# A minibinder for a Prochlorococcus diphosphokinase

This site on the Prochlorococcus enzyme 2-amino-4-hydroxy-6-hydroxymethyldihydropteridine diphosphokinase posed a problem of mixed chemistry. Its helical surface is largely aliphatic, but it is bordered by loops, exposed backbone and charged side chains. A binder has to cover such a surface while compensating any polar group that it takes out of water.

The target sequence: MCASLADQLGVSTAYSAPSTLAVALGANLASAFGPPRATLRAVRPELEQTIHEWLSTSLGEASGERVNPAGLRCRWSPLFETDPVGGPPEQPVYINAVVVVDGPRLALLQPCEAAALSLLARLLALEKRFGRDRQAELMRWESRSLDLDLLAWGALQVQHEALILPHPRLIERSFVVVPLAAALTGVAQVPRRIPPDLGWLE

The starting minibinder, 73 residues long: MPRRRRLTPEEAEIVLLQIAAVLELLRSQPGVQREYGPERVVRIVYEKYFPFIPMEQNDEIYRELLRRYGRPR

All structures and binding effects described here were computed, and none was measured. In the starting model, binder helix 1 lay along the target helix bearing A181 and L184, while binder helices 2 and 3 met around target I171. Each variant was made from the incumbent, the best design up to that point, and compared with it. Mutations always refer to the binder.

1. V22E/E47S was predicted to weaken binding greatly, and the start remained the incumbent. V22 in helix 1 had rested against target V177 and A181, and E47 in helix 3 against target W200. The variant could not be placed reliably, so its contacts were unknown. Burying a carboxylate among aliphatic groups seemed the likelier cause, although the mutations were not separated.

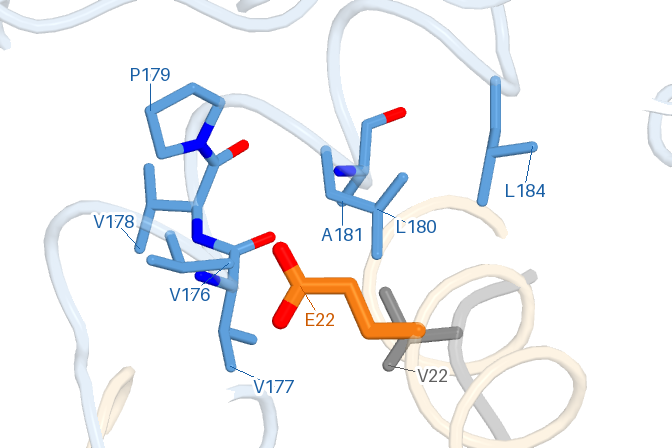
V22E laid onto the earlier design's pose, with the old side chain gray, the new one orange, and target residues including V177, L180 and A181 blue. Each close-up shows one of several predicted models, with close polar atoms joined by dashes; some don't hold up in repeat predictions, and the text doesn't count them.

2. F52L scored about level with the incumbent and was not kept. The phenylalanine in helix 3 had lain against target P191 and P195, whereas leucine met V190 and P191. One nonpolar contact apparently stood in for another.

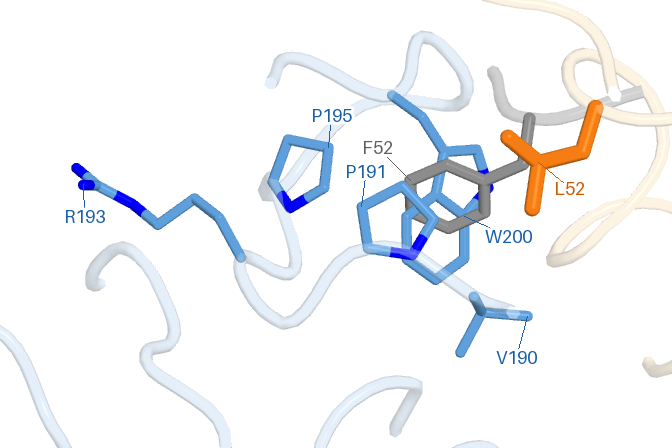
F52L with target V190, P191 and P195.

3. With A21L/K48Q, predicted affinity decreased sharply. A21 in helix 1 had touched target L184; leucine also reached V11 and T185, while binder L16 lost target L5. In helix 3, glutamine gave up the lysine's salt bridge to target D197 and hydrogen-bonded to the backbone of I171 instead of E172. Crowding at position 21, the lost charge pair, or both could have been responsible.

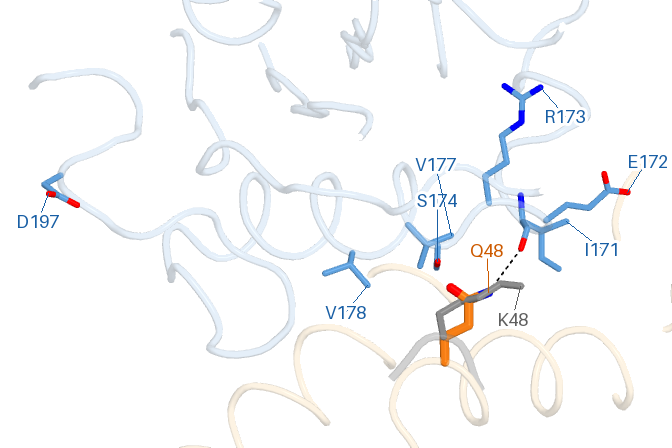
K48Q with target I171, E172, S174 and D197.

4. V32I was predicted to strengthen binding and became the incumbent. The valine in helix 2 had only grazed target P166 and I171, and isoleucine, one carbon larger, settled against both. The pose shifted: the backbone of binder G31 gained a hydrogen bond to target Q157, while binder V41 and V45 left target I171. The benefit may have come from filling a small gap or from the accompanying repositioning.

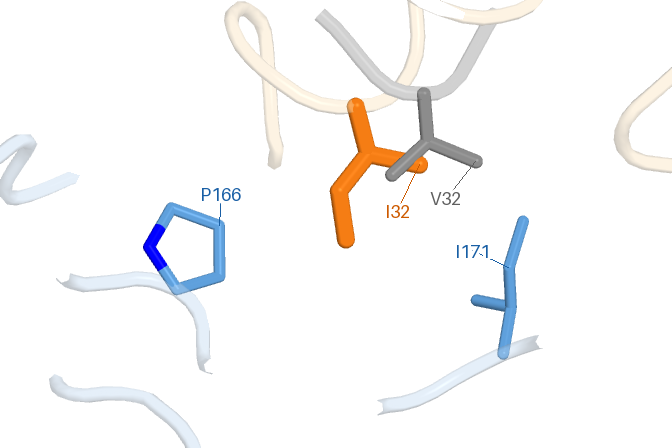
V32I with target P166 and I171.

5. E13L/L65F was a poorer predicted binder. E13 in helix 1 had leaned on target L9, but leucine found no lasting partner, and position 65 in helix 4 had none before or after. Target T185 also lost its contact with binder L17 and its hydrogen bond with binder Q18. The added hydrophobicity thus bought no interface and may have unsettled helix 1.

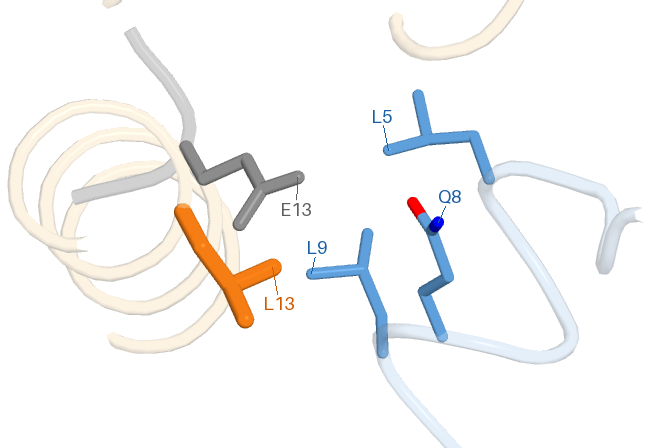
E13L with target L5, Q8 and L9.

6. K48Q/Y49F left predicted affinity about the same and was set aside. Glutamine kept the lysine's neighbors, exchanging a hydrogen bond to the target backbone at E172 for bonds at I171 and S174. F49 spread from target V178 onto V177 and A181, but binder Q18 and G31 lost hydrogen bonds. This cast suspicion on A21L in variant 3, with the caveat that K48 in this incumbent already lacked its salt bridge.

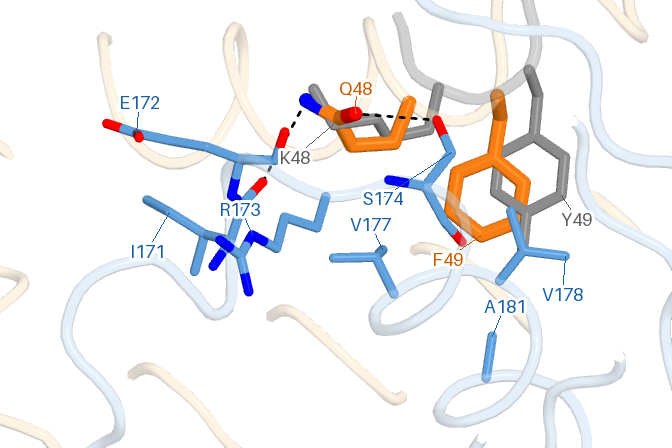
K48Q/Y49F with target I171, E172, S174, V177, V178 and A181.

7. After Y69F, the modelled interface was no better or worse, and the incumbent stayed. Neither ring at this helix 4 position made steady contact with the target, so the hydroxyl presumably mattered little. Elsewhere, binder P30 gained target Q157, while binder L17 and F52 lost target V11 and W200, respectively.

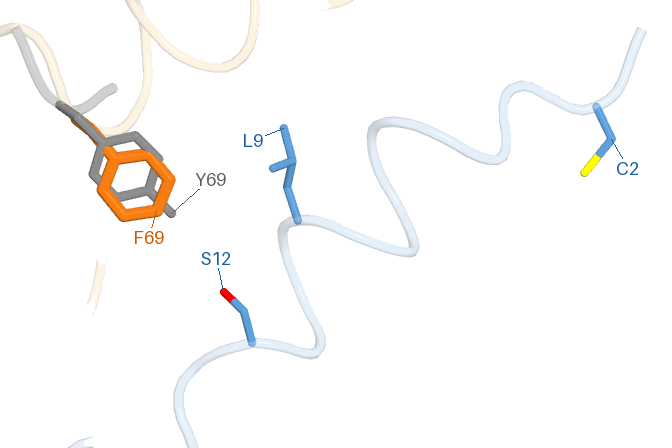
Y69F with target C2, L9 and S12.

8. Y49F alone scored about the same as the incumbent and was not adopted. Without its hydroxyl, the helix 3 ring again touched target V177 and A181 as well as V178, while binder G31 lost its hydrogen bond to target Q157. Either aromatic residue appeared to suit this aliphatic patch.

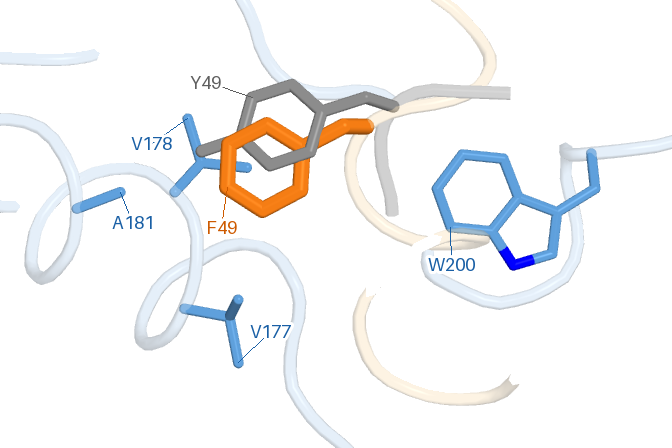
Y49F with target V177, V178 and A181.

9. L26M/P51F made no appreciable difference to predicted binding and was dropped. Methionine in helix 1 preserved the leucine's contact with target I171 and extended to L170. In helix 3, phenylalanine lay against target L198, which proline had scarcely reached. The contacts did not explain why this extra packing brought no gain.

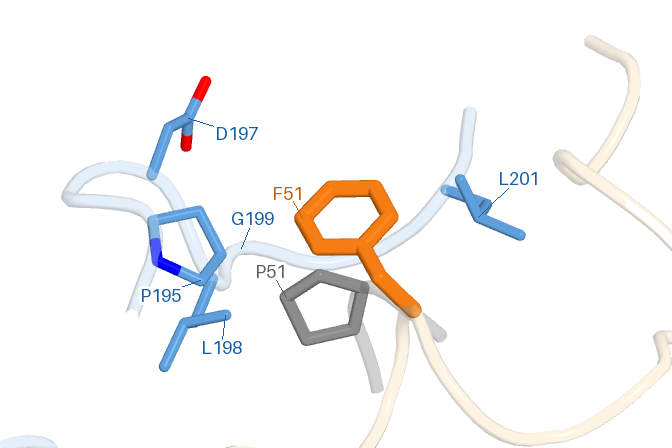
P51F with target P195, D197 and L198.

10. For R68N, predicted affinity was essentially unchanged, so arginine stayed. It had lacked a stable target partner in the incumbent, whereas asparagine touched target L5 and hydrogen-bonded to its backbone. That gain on helix 4 may have been offset elsewhere, as binder Q18 lost its hydrogen bond to target T185 and binder F52 left target W200.

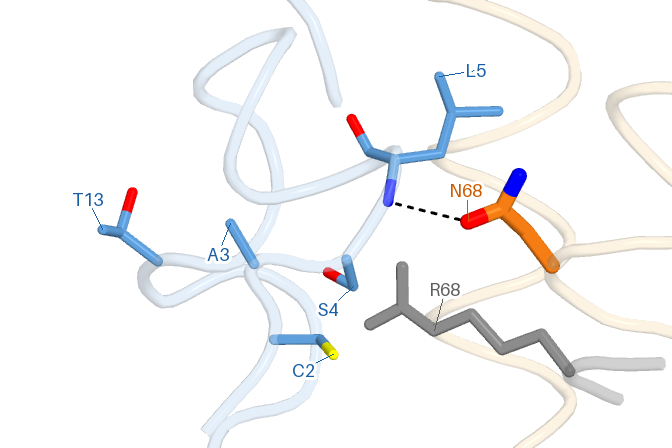
R68N with target S4 and L5.

11. The modelled interface deteriorated severely with Q29V/L65R. Q29, in the loop after helix 1, had hydrogen-bonded to the backbone of target G154; valine, whose side chain cannot do so, sat against P166. Arginine brought the previously uninvolved position 65 onto target L5, and the pose shifted. Losing a polar anchor was a plausible cause, but a new charge in helix 4 could also have contributed.

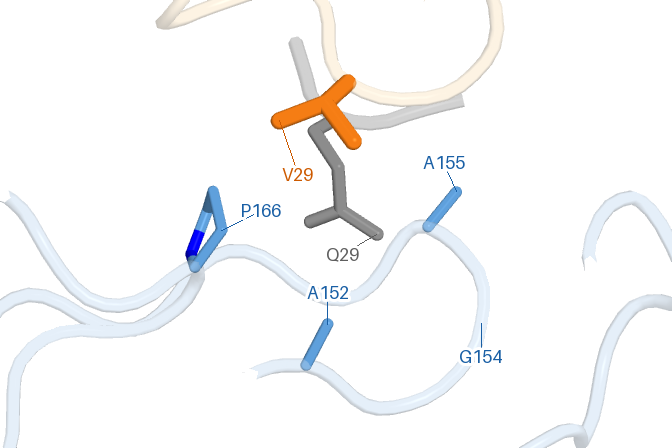
Q29V with target G154, A155 and P166.

12. G31A/P51E scored above the incumbent and replaced it. Alanine in helix 2 kept the backbone hydrogen bond to target Q157 and added packing against that residue. Glutamate in helix 3 traded the proline's marginal contact with target L198 for a hydrogen bond to S174. The pose shifted, bringing binder V22, V45 and F52 onto target L180, I171 and F80, respectively. Both new residues generally favor helices more than those they replaced, which may have helped, but neither could be credited alone.

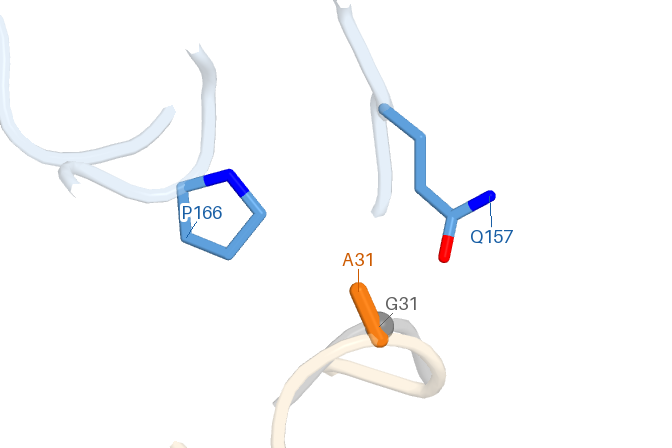
G31A with target Q157 and P166.

13. The reversion I32V was a comparable predicted binder, and isoleucine was retained. Valine still met target P166 but no longer reached I171. The extra carbon that had helped in variant 4 seemed to matter less after G31A/P51E, perhaps because binder V45 once more covered target I171.

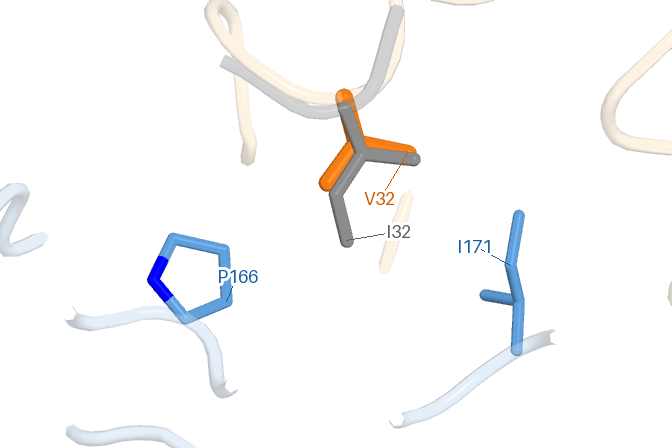
I32V with target P166 and I171.

14. L25E/A31E scored far below the incumbent. L25 in helix 1 had covered target L184; glutamate stayed beside that leucine and hydrogen-bonded to target S16. E31 touched target Q157 and P166 but lost the backbone hydrogen bond to Q157. As the pose shifted, binder A21, V22 and R34 lost target L184, L180 and Q157, respectively. A new hydrogen bond probably could not repay the cost of desolvating these carboxylates, though their separate shares were unknown.

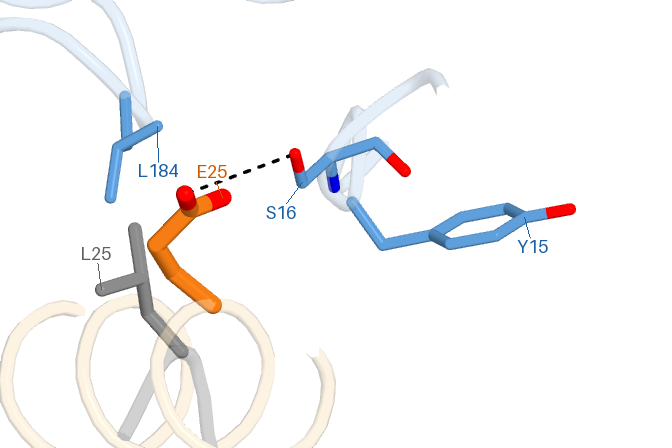
L25E with target Y15, S16 and L184.

15. F52L/P54G was predicted to leave binding much as it was and was not carried forward. Leucine kept target T82, S174 and V178 but gave up F80, F175 and R192, including a backbone hydrogen bond to the last. Glycine in the following loop lost the proline's contact with target P191. Binder I53 moved onto target V178, which may have partly compensated.

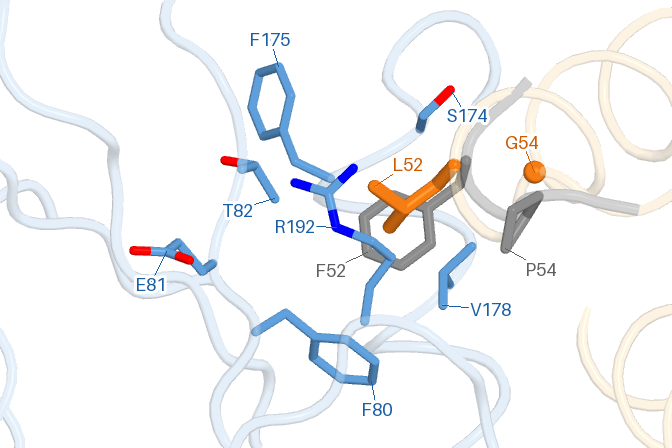
F52L/P54G with target F80, T82, F175, V178 and R192.

16. Y36L/E51R was a much poorer predicted binder. Leucine in helix 2 kept the tyrosine's contact with target I171 but could not hydrogen-bond to E172. Arginine lost the glutamate's hydrogen bond to target S174 and found no steady substitute. The pose shifted, taking binder I32 off target I171 and binder F52 off target F80. Both lost polar links may have helped to position the helices.

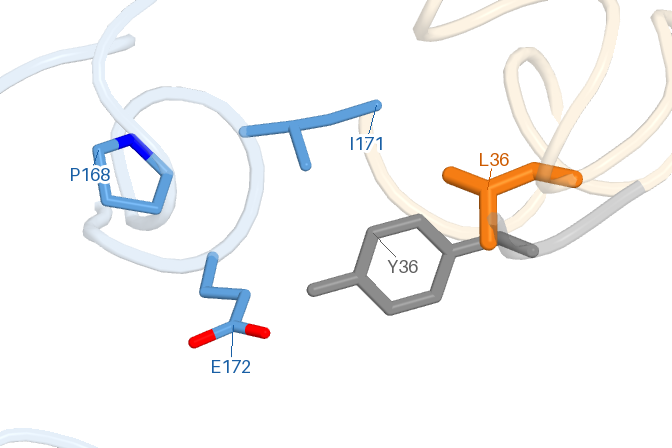
Y36L with target P168, I171 and E172.

17. With L26A/Y49F, predicted affinity held roughly steady, and the incumbent stood. Alanine in helix 1 only brushed target I171, but binder V41 came into contact with it, possibly making up for the missing leucine. F49 kept target V178 and added V190, again suggesting that the hydroxyl was dispensable.

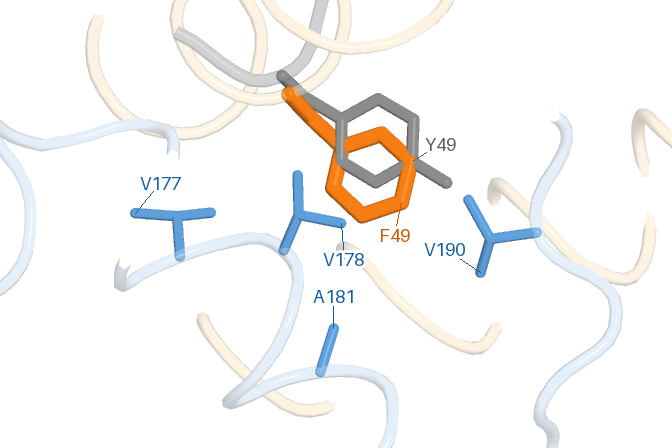
Y49F with target V177, V178, A181 and V190.

18. K48R/M55A scored on a par with the incumbent and was not kept. Arginine stayed against target E172 and S174 and reached V177; the lysine's hydrogen bond to the E172 backbone gave way to one between the binder backbone and target S174. Alanine in the loop nearly lost the methionine's contact with target P191, at no evident net cost.

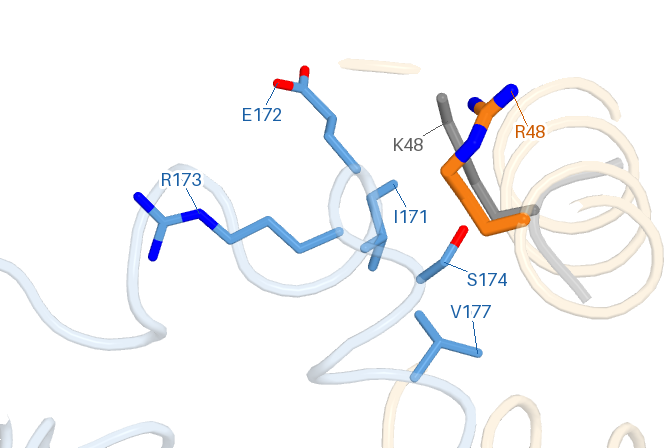
K48R with target E172, S174 and V177.

The best design overall was variant 12, which carried G31A/V32I/P51E and scored far above the start, with a confidently predicted interface.

Its sequence: MPRRRRLTPEEAEIVLLQIAAVLELLRSQPAIQREYGPERVVRIVYEKYFEFIPMEQNDEIYRELLRRYGRPR

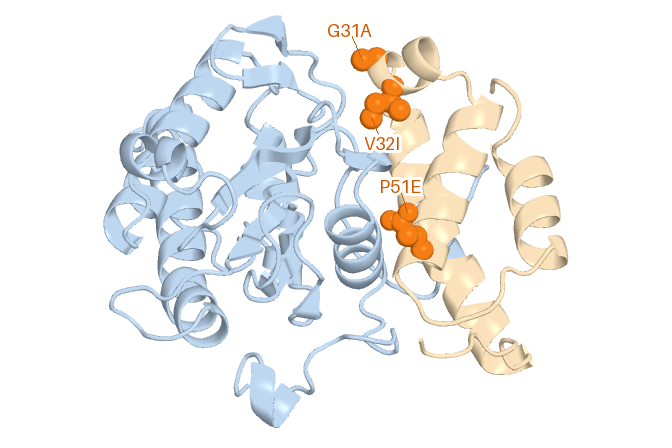
The whole final complex, with the target pale blue, the binder pale orange, and the side chains changed by G31A/V32I/P51E as orange spheres.

The predictions favored a nonpolar core held in place by hydrogen bonds around its edge. Binder A21, V22 and L25 covered target L180, A181 and L184, while binder L26, I32, I44 and V45 surrounded target I171. Aliphatic side chains suited these positions, probably a small one at 21. At the edge, the favored design paired binder Q18 with target T185, binder Q29 with the target G154 backbone, binder R34 and the A31 backbone with target Q157, binder Y36 with target E172, and binder E51 with target S174.

The models allowed latitude elsewhere in the binder: tyrosine or phenylalanine at 49, phenylalanine or leucine at 52, and, in some combinations, methionine or alanine at 26 and glutamine or arginine at 48. No variant that altered helix 4 improved predicted binding. The changes to avoid, each inferred from a double mutation, were carboxylates at 22, 25 or 31, bulk at 21, and loss of the hydrogen bonds made from 29, 36 and 51.